The target was the transcriptional regulator MraZ from Alphaproteobacteria.

Target sequence: MSSAVFMGNGASALDGKGRFALPISFRSVLNAHSDEPGSMLVRAEPRRKCITLFGSKQVDFFQAKADETAQIALTRGDDFDPDQAAVDFWSTIKSVTIDSGGRFTLPPAFRRLYGITDGVFIVGGGRFAQIWDPERYLAESPTNPLAVEECEMFLEELRSKREGRA

Starting minibinder sequence: SEESEALAAFAAMEALLQALVQQLLASGGGNKELRERIRKLIRQYFDMQFNFFDRFSDDEDERRRRRRRR

Folding the sequences together gives this model.
């Protein structure tokens, strides 16, 4: 119902516990999309190379999309199991809350699955945002030239900080 | 408040970074002075993120351990 949308891009360094700061404009949108301020949902979609984040008020939209997908598959006579599809969707979602320092902690399994170590690049997608490892984002040959330039410059600085520590 | 000031600083830095990267792209990417300015700003932005974490972090034991080694 909110007219607020995740737009633009941002980045954050990760600390040793996998915590990151959500860009301020994205935090505002998340709060507008959420029943509880400082809460977000993250989804580990198996077919994607990134994490999807969204607020709790978006759940009905994603459920309606899942229902539509099931209807299309049934109309086509596809070998589609709507119960298994629902399990795959809902079991890949975790709830994460903001800590007293204004950070969110990515689950360790999510970080391992998506190769996230030093930082994240976050891309607006309207009702959701995507959380990427910066190197993986660039490897997927994205077409948005502003996002590519931002990501390359953030990645260069993340590498510089890592090399300085070594 | 300290938190409110920090959030405003983050928002201002984020807006400036986006504006400067957009300017760089519009110029064809060849403006070396602008690229260097953006790199310095990104470093400041990441340093702000780490300082913000440290001020409000539950990692007080790690911070105390680092101070003790000095």
């Amino acid at each position: 119902m909110s007219s607020a949308v995740f737009m633009g891009n941002g980045a954050s360094a990760l600390d040793g516990k996998g915590r990151f700061a959500l860009p301020i404009s994205f935090r505002s949108v998340l709060n507008a999309h959420s029943d509880e301020p400082g809460s977000m949902l993250v989804r580990a979609e198996p077919r994607r190379k990134c994490i999807t984040l969204f607020g709790s008020k978006q759940v009905d939209f994603f459920q309606a999309k899942a229902d539509e997908t099931a209807q299309i598959a049934l109309t086509r006579g596809d070998d589609f199991d709507p119960d298994q599809a629902a399990v795959d969707f809902w079991s890949t979602i975790k709830s994460v809350t903001i800590d007293s320092g204004g950070r969110f902690t990515l689950p360790p399994a999510f970080r391992r699955l998506y190769g996230i170590t030093d930082g994240v690049f976050i891309v607006g997608g309207g009702r959701f945002a995507q959380i990427w490892d910066p190197e993986r984002y660039l490897a997927e040959s994205p077409t948005n030239p502003l996002a590519v330039e931002e990501c390359e410059m953030f990645l260069e600085e993340l590498r510089s900080k890592r090399e300085g520590r070594a | 408040s300290e938190e409110s000031e920090a959030l405003a600083a983050f928002a201002a830095m984020e807006a400036l970074l986006q504006a400067l990267v957009q300017q760089l792209l519009a110029s064809g990417g060849g403006n070396k002075e602008l690229r260097e300015r953006i790199r310095k700003l990104i470093r400041q932005y990441f340093d702000m993120q780490f300082n913000f974490f440290d001020r409000f972090s539950d990692d007080e034991d790690e911070r105390r351990r680092r101070r003790r080694r000095r």

All structures, and the effect of every sequence change, were predicted by computer rather than measured.

## L25G/I42M

Swapping in L25G/I42M was predicted to weaken binding relative to the template (the best design so far, here the starting one). Binder L25, in helix 1, had rested against target P145 and L146, and binder I42, in helix 2, against target M153, F154 and E157. The mutant could not be placed reliably on the target. Glycine removes a hydrophobic side chain and tends to loosen helices, but either replacement could have been responsible.

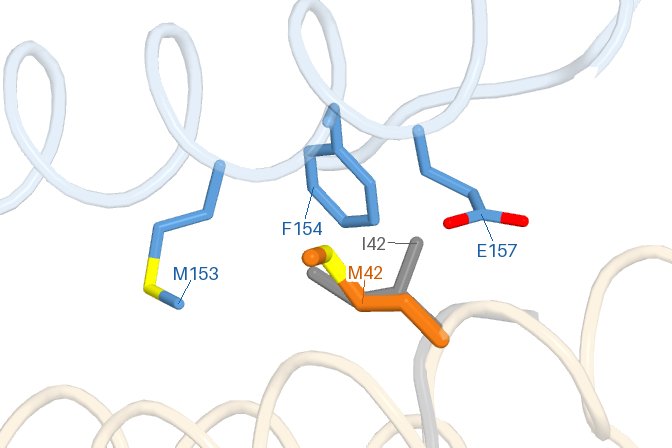
I42M overlaid on the template's pose beside target M153, F154 and E157, with the old side chain gray, the new one orange and target residues blue. Throughout, dashed lines are the polar contacts of just the one model drawn; only those that persist from model to model count as bonds in the text.

## L24E/F53M

As a variant of the template, L24E/F53M was a weaker predicted binder. Binder L24 had leaned on target E149, so the glutamate brought two negative charges together, a plausible penalty. In helix 2, binder F53 had touched target A21 and R103, whereas the methionine met D15 and R103 and hydrogen-bonded to the latter through its backbone. Binder F46 also lost contact with target S12.

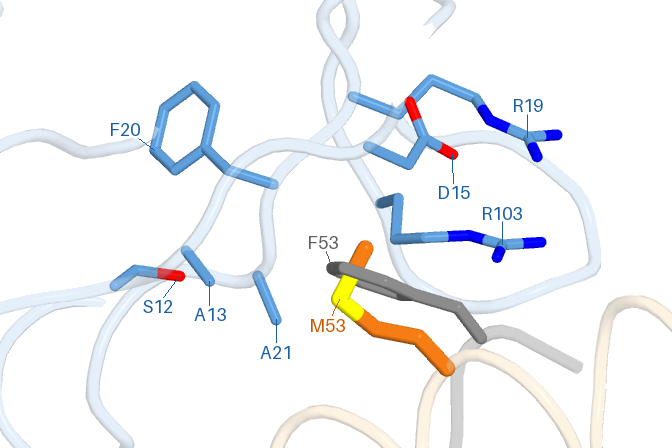
F53M among target residues including D15, A21 and R103.

## Y45E

The Y45E variant lost much of its predicted affinity. Binder Y45, in helix 2, had only grazed target A11 and F154, and the mutant had no dependable pose, so the contacts did not explain a loss this large. A charge may be poorly tolerated beside those nonpolar residues, or the ring may have supported the binder's own fold.

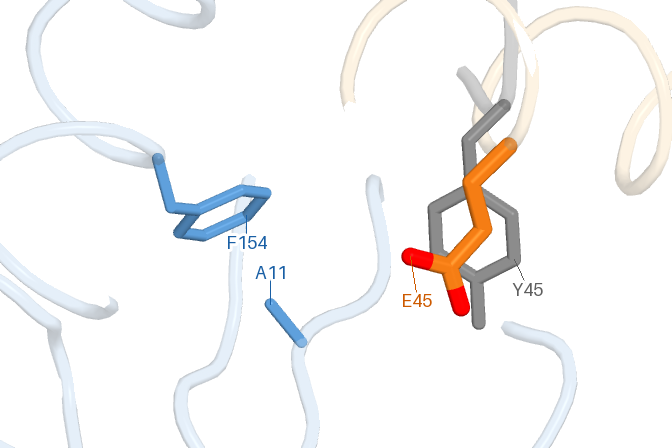
Y45E beside target A11 and F154.

## F53M/D59E

Swapping in F53M/D59E left predicted binding about the same, and the template was retained. Binder M53 traded target A21 for F20, stayed against R103 and added a backbone hydrogen bond to it. Binder position 59 had no lasting target contact with either acid. This tolerance of methionine suggested that L24E had been the costly half of L24E/F53M.

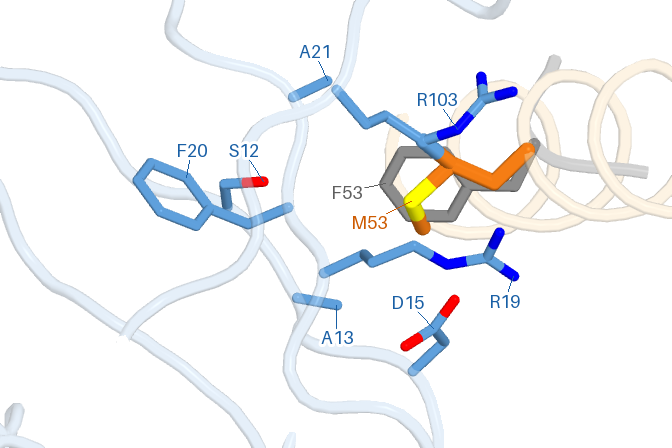
F53M with nearby target residues, including F20, A21 and R103.

## F53M/F56L

As a variant of the template, F53M/F56L was predicted to be a far weaker binder. Binder F56, in helix 2, had lain against G101 in a target loop and made a backbone hydrogen bond to target S100. The mutant's placement was uncertain. Since F53M had been tolerated alongside D59E, F56L was the likelier cause, perhaps because a flat ring covers a glycine better than leucine does.

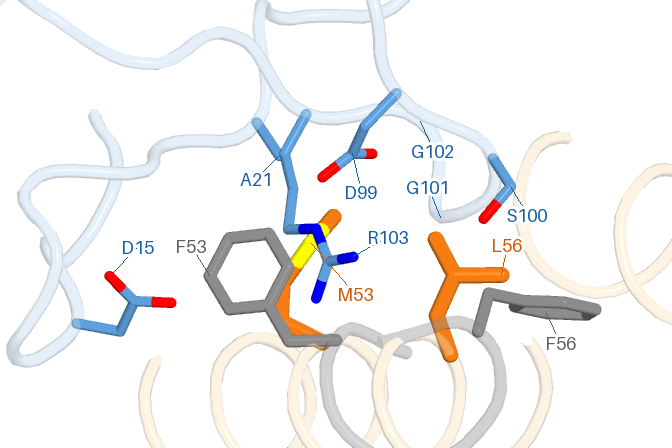
F53M/F56L overlaid on the template's pose near target A21, S100, G101 and R103.

## S57Q

The S57Q variant roughly kept its predicted affinity and was not carried forward. Binder S57, in helix 2, had only brushed target R19 and R103, while the longer glutamine hydrogen-bonded to R19. Such a bond at the edge of an interface competes with water, which may be why it added no clear benefit.

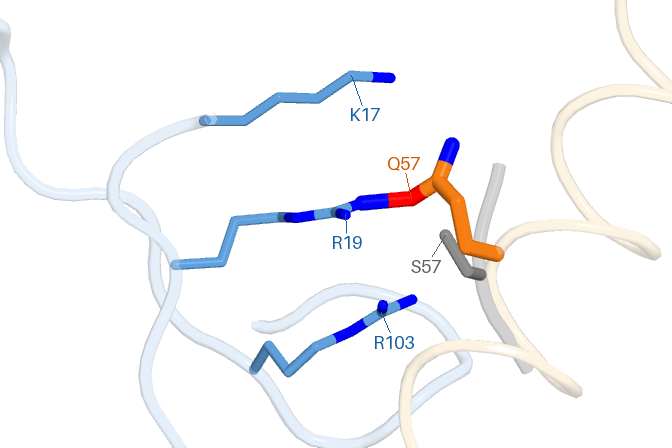
S57Q beside target K17, R19 and R103.

## L7E

Swapping in L7E gave an about equally good binder in the prediction, so the template stood. Binder L7, in helix 1, had made marginal contact with target I24 and R27. The glutamate settled against I24 but showed no salt bridge to R27, consistent with a peripheral position that contributed little.

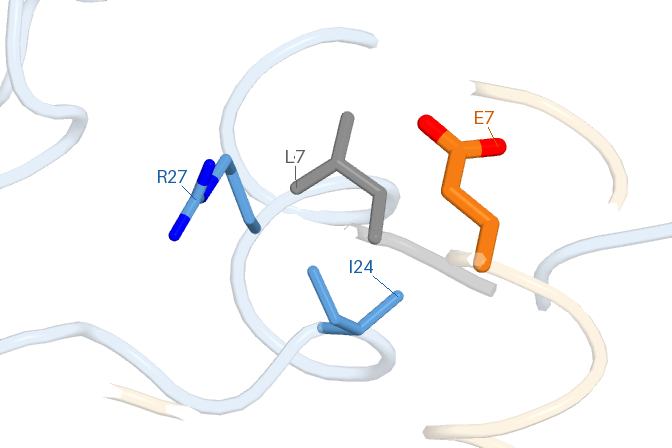
L7E beside target I24 and R27.

## F53R/D59F

As a variant of the template, F53R/D59F was computed to bind about equally well, and it was not adopted. The arginine gave up binder F53's contacts with target A21 and R103, and binder position 59 still had no steady partner. Binder D47 and F50 also lost their hold on target K161. The contacts did not explain why these losses cost so little.

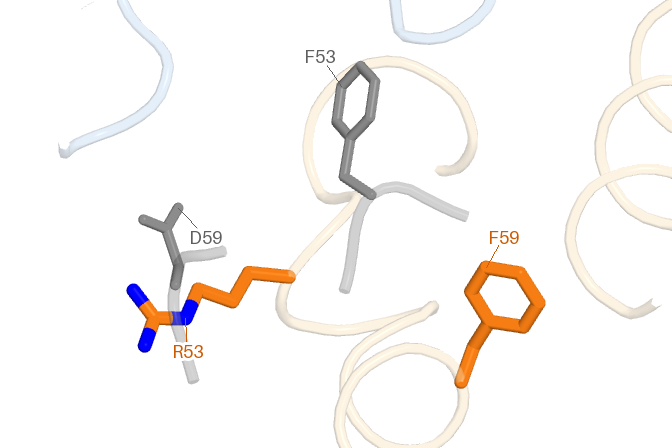
F53R/D59F with the old binder overlaid on the new pose and no target residue near enough to draw.

## Y45F/Q49E

The Y45F/Q49E variant suffered a large loss of predicted affinity. Binder Q49, in helix 2, had hydrogen-bonded to the backbone of A11 in a target strand and touched target S12, while binder Y45 had skimmed target A11 and F154. No trustworthy pose emerged. Glutamate lacks glutamine's hydrogen-bond donor, which could have broken the link to the strand, although loss of the tyrosine hydroxyl may also have mattered.

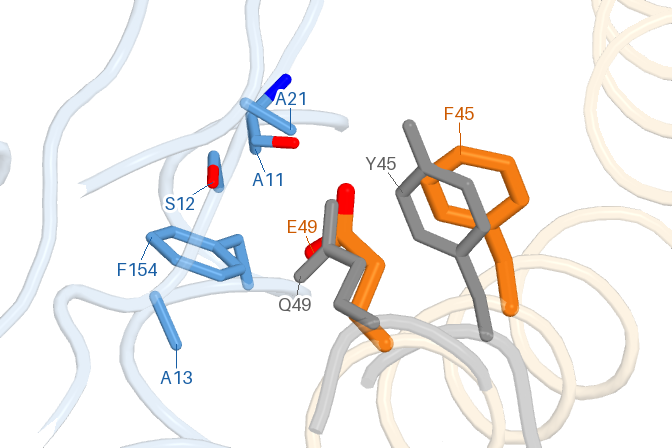
Y45F/Q49E near target A11, S12 and F154.

## L17Y

Swapping in L17Y left a weaker predicted binder. Binder L17, in helix 1, had sat against target F154, and the tyrosine met target E150 instead. Binder R35 gained contact with target M153, but binder F10 lost target I24. The bulkier ring may have nudged helix 1 out of its fit.

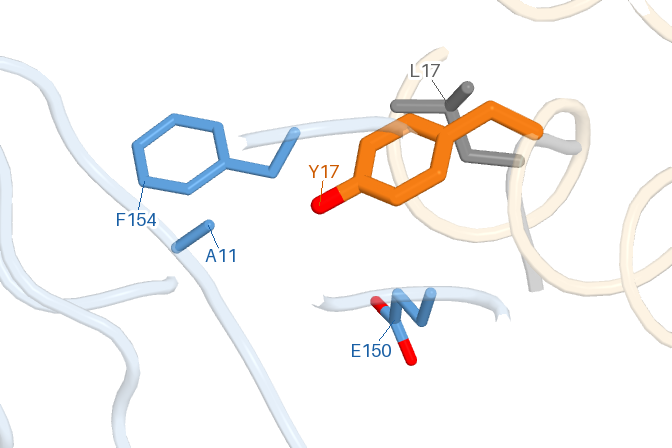
L17Y beside target A11, E150 and F154.

## R39Y/I42M

As a variant of the template, R39Y/I42M was a much weaker binder in the prediction. In helix 2, binder R39 had formed a salt bridge with target E156, and binder I42 had nestled among target M153, F154 and E157. The new contacts could not be established. Both mutants containing I42M had now fared worse, hinting that the compact, branched isoleucine suited this site, though neither isolated it.

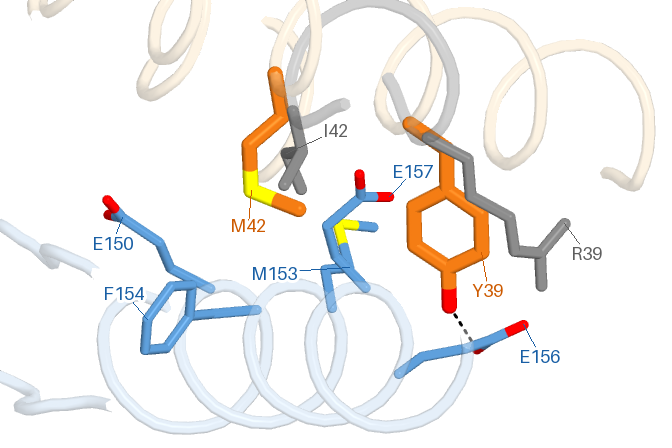
R39Y/I42M against target M153, F154, E156 and E157.

## R43E/F46W

The R43E/F46W variant lost a great deal of computed affinity. Binder R43, in helix 2, had paired with target E157, and binder F46 had fitted among target S12, F154, E157 and L158. The mutant found no convincing pose. Reversing the charge probably repelled E157, and tryptophan may have overfilled the phenylalanine's site, but the two effects could not be separated.

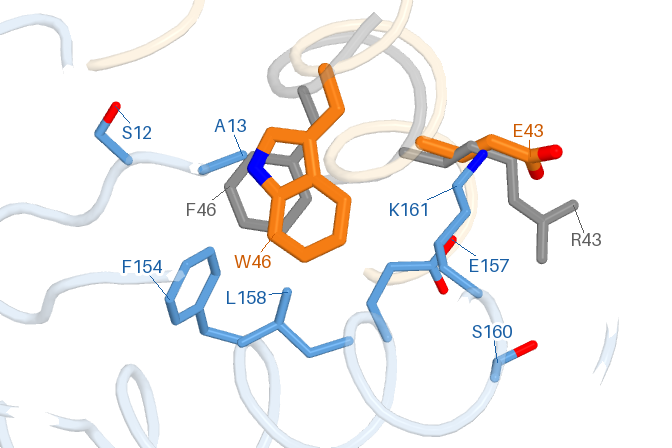
R43E/F46W among target residues including S12, F154, E157 and L158.

## E14L/R35K

Swapping in E14L/R35K was expected to leave a weaker binder. Binder E14, in helix 1, had touched target P23 and I24 and hydrogen-bonded to the I24 backbone. Binder R35, in helix 2, had formed a salt bridge with target E149. The mutant's pose was unresolved. Lysine preserves the charge whereas a leucine side chain cannot hydrogen-bond, making E14L the more suspect, though unproven, cause.

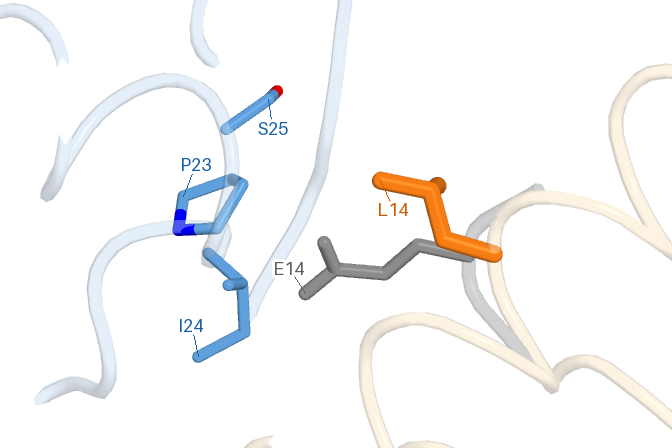
E14L overlaid on the template's pose beside target P23, I24 and S25.

## Q22D/E62D

As a variant of the template, Q22D/E62D was modelled as a weaker binder. Binder Q22, in helix 1, had rested on target L146, while binder E62, in helix 2, had no regular partner. The mutant could not be positioned with confidence. A short, charged aspartate may be a poor neighbour for L146, but E62D could not be excluded.

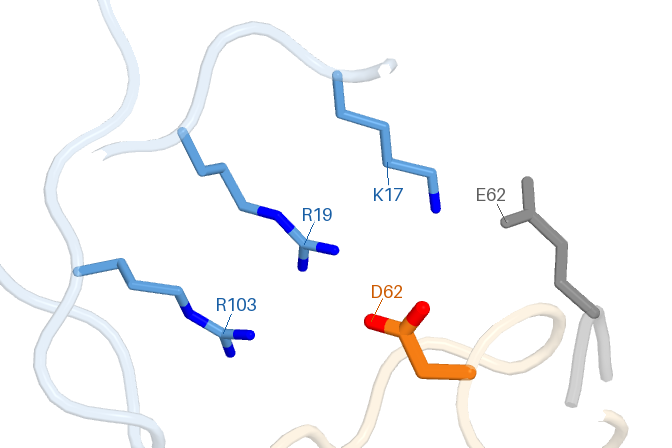
E62D overlaid on the template's pose with target K17, R19 and R103.

## L17I/R39M

The L17I/R39M variant gained predicted affinity and became the template. Binder M39 gave up the arginine's salt bridge to target E156 and lay across M153, E156 and E157. Binder R35 took over that bridge and also reached target M153, so the design seemingly added nonpolar contact without sacrificing the charge pair. Binder I17 lost the leucine's contact with target F154 and gained no steady substitute. The contacts pointed to R39M, but neither replacement was tested alone.

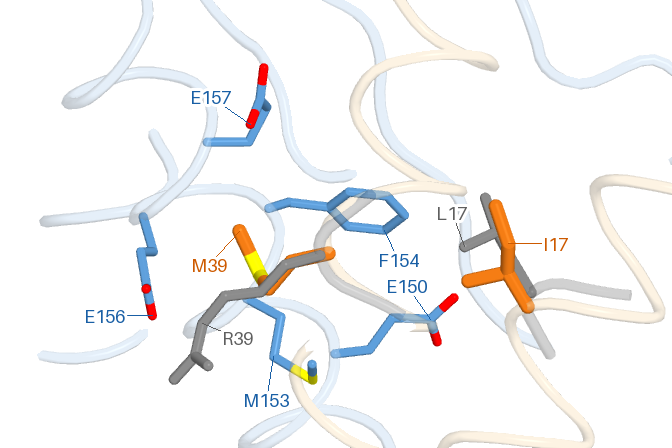
L17I/R39M with target E150, M153, F154, E156 and E157.

## Q22N/Q49R

Swapping Q22N/Q49R into the new template left a far weaker predicted binder. The shorter binder N22 scarcely reached target L146, on which the glutamine had rested. Binder R49 hydrogen-bonded to target S12 and the A21 backbone but lost the bond to the A11 backbone, and binder I42 came away from target F154. Every mutant altering either glutamine had fared worse, and both altering Q49 far worse, suggesting that new hydrogen bonds could not stand in for the one to A11.

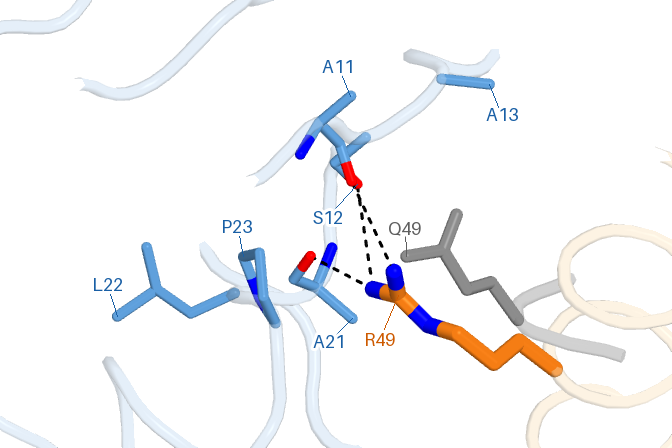
Q49R among target residues including A11, S12 and A21.

## L24Y

As a variant of the template, L24Y was a stronger predicted binder, and it was carried forward. In the template, binder L24 had only lightly touched target E149 and M153, whereas the tyrosine lay against both. An uncharged ring can cover methionine and the aliphatic part of glutamate, which probably explained the gain. It also avoids the like-charge pairing seen with L24E.

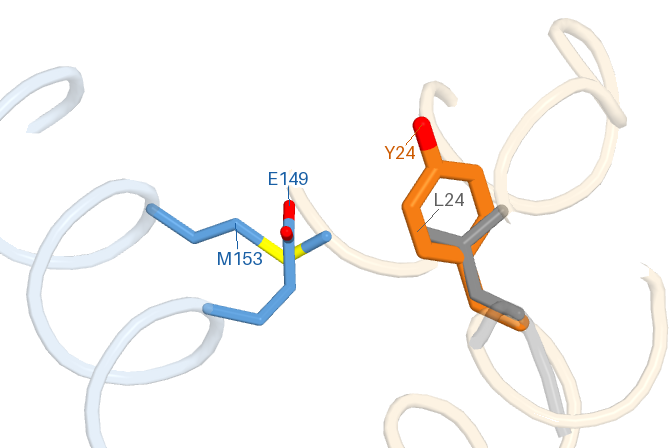
L24Y beside target E149 and M153.

## L25V/F50E

The L25V/F50E variant gained computed affinity, and both replacements were kept. Binder V25 preserved the leucine's contacts with target L146 and E149. In helix 2, binder F50 had touched target A13, while the glutamate formed a salt bridge with target K161, which binder D47 also engaged. The added charge pair was a plausible source of the gain, though the valine may have contributed.

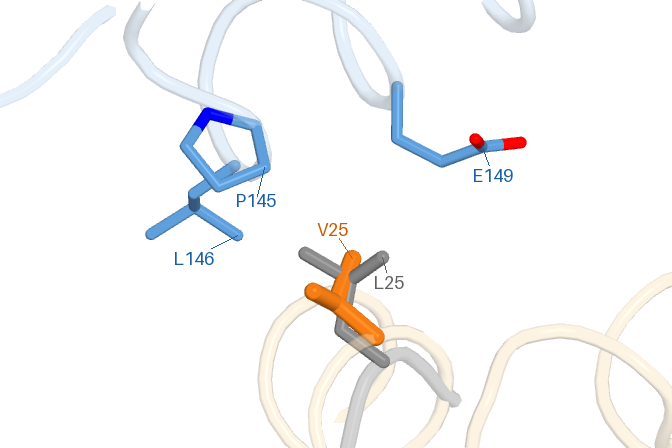
L25V beside target P145, L146 and E149.

## The final design

The best design overall carried L17I/L24Y/L25V/R39M/F50E. It was predicted to bind far better than the starting design, and its interface was modelled with confidence.

Final sequence: SEESEALAAFAAMEALIQALVQQYVASGGGNKELRERIMKLIRQYFDMQENFFDRFSDDEDERRRRRRRR

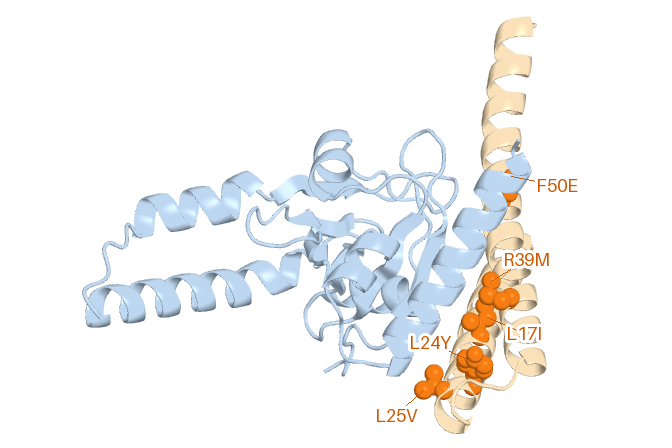
The whole final complex, with the target pale blue, the binder pale orange and side chains that differ from the start as orange spheres.

## What the predictions favored

The predictions favored uncharged, largely hydrophobic side chains along the target helix running from L146 to K161. Binder V21 and V25 covered target L146, binder Y24, I38, M39 and I42 surrounded target M153, and binder F46 fitted beside target F154 and L158. Tyrosine at binder position 24 was the only gain traced to a single replacement. Complementary charges bordered this patch, with binder R35 and R43 facing target E149, E156 and E157, and binder D47 and E50 facing target K161.

Elsewhere, the favored designs kept polar side chains at binder E14 and Q49, bonded to the target backbone at I24 and A11 respectively. They also kept glutamine at binder position 22 and aromatic rings at 45 and 56. Binder positions 7, 53, 57 and 59 appeared more tolerant.

The predictions disfavored glutamate at binder position 45 and tyrosine at 17. On the less certain evidence of paired replacements, they also argued against acids at binder positions 22, 24, 43 and 49, leucine at 14 or 56, glycine at 25, tyrosine at 39, methionine at 42, tryptophan at 46 and arginine at 49.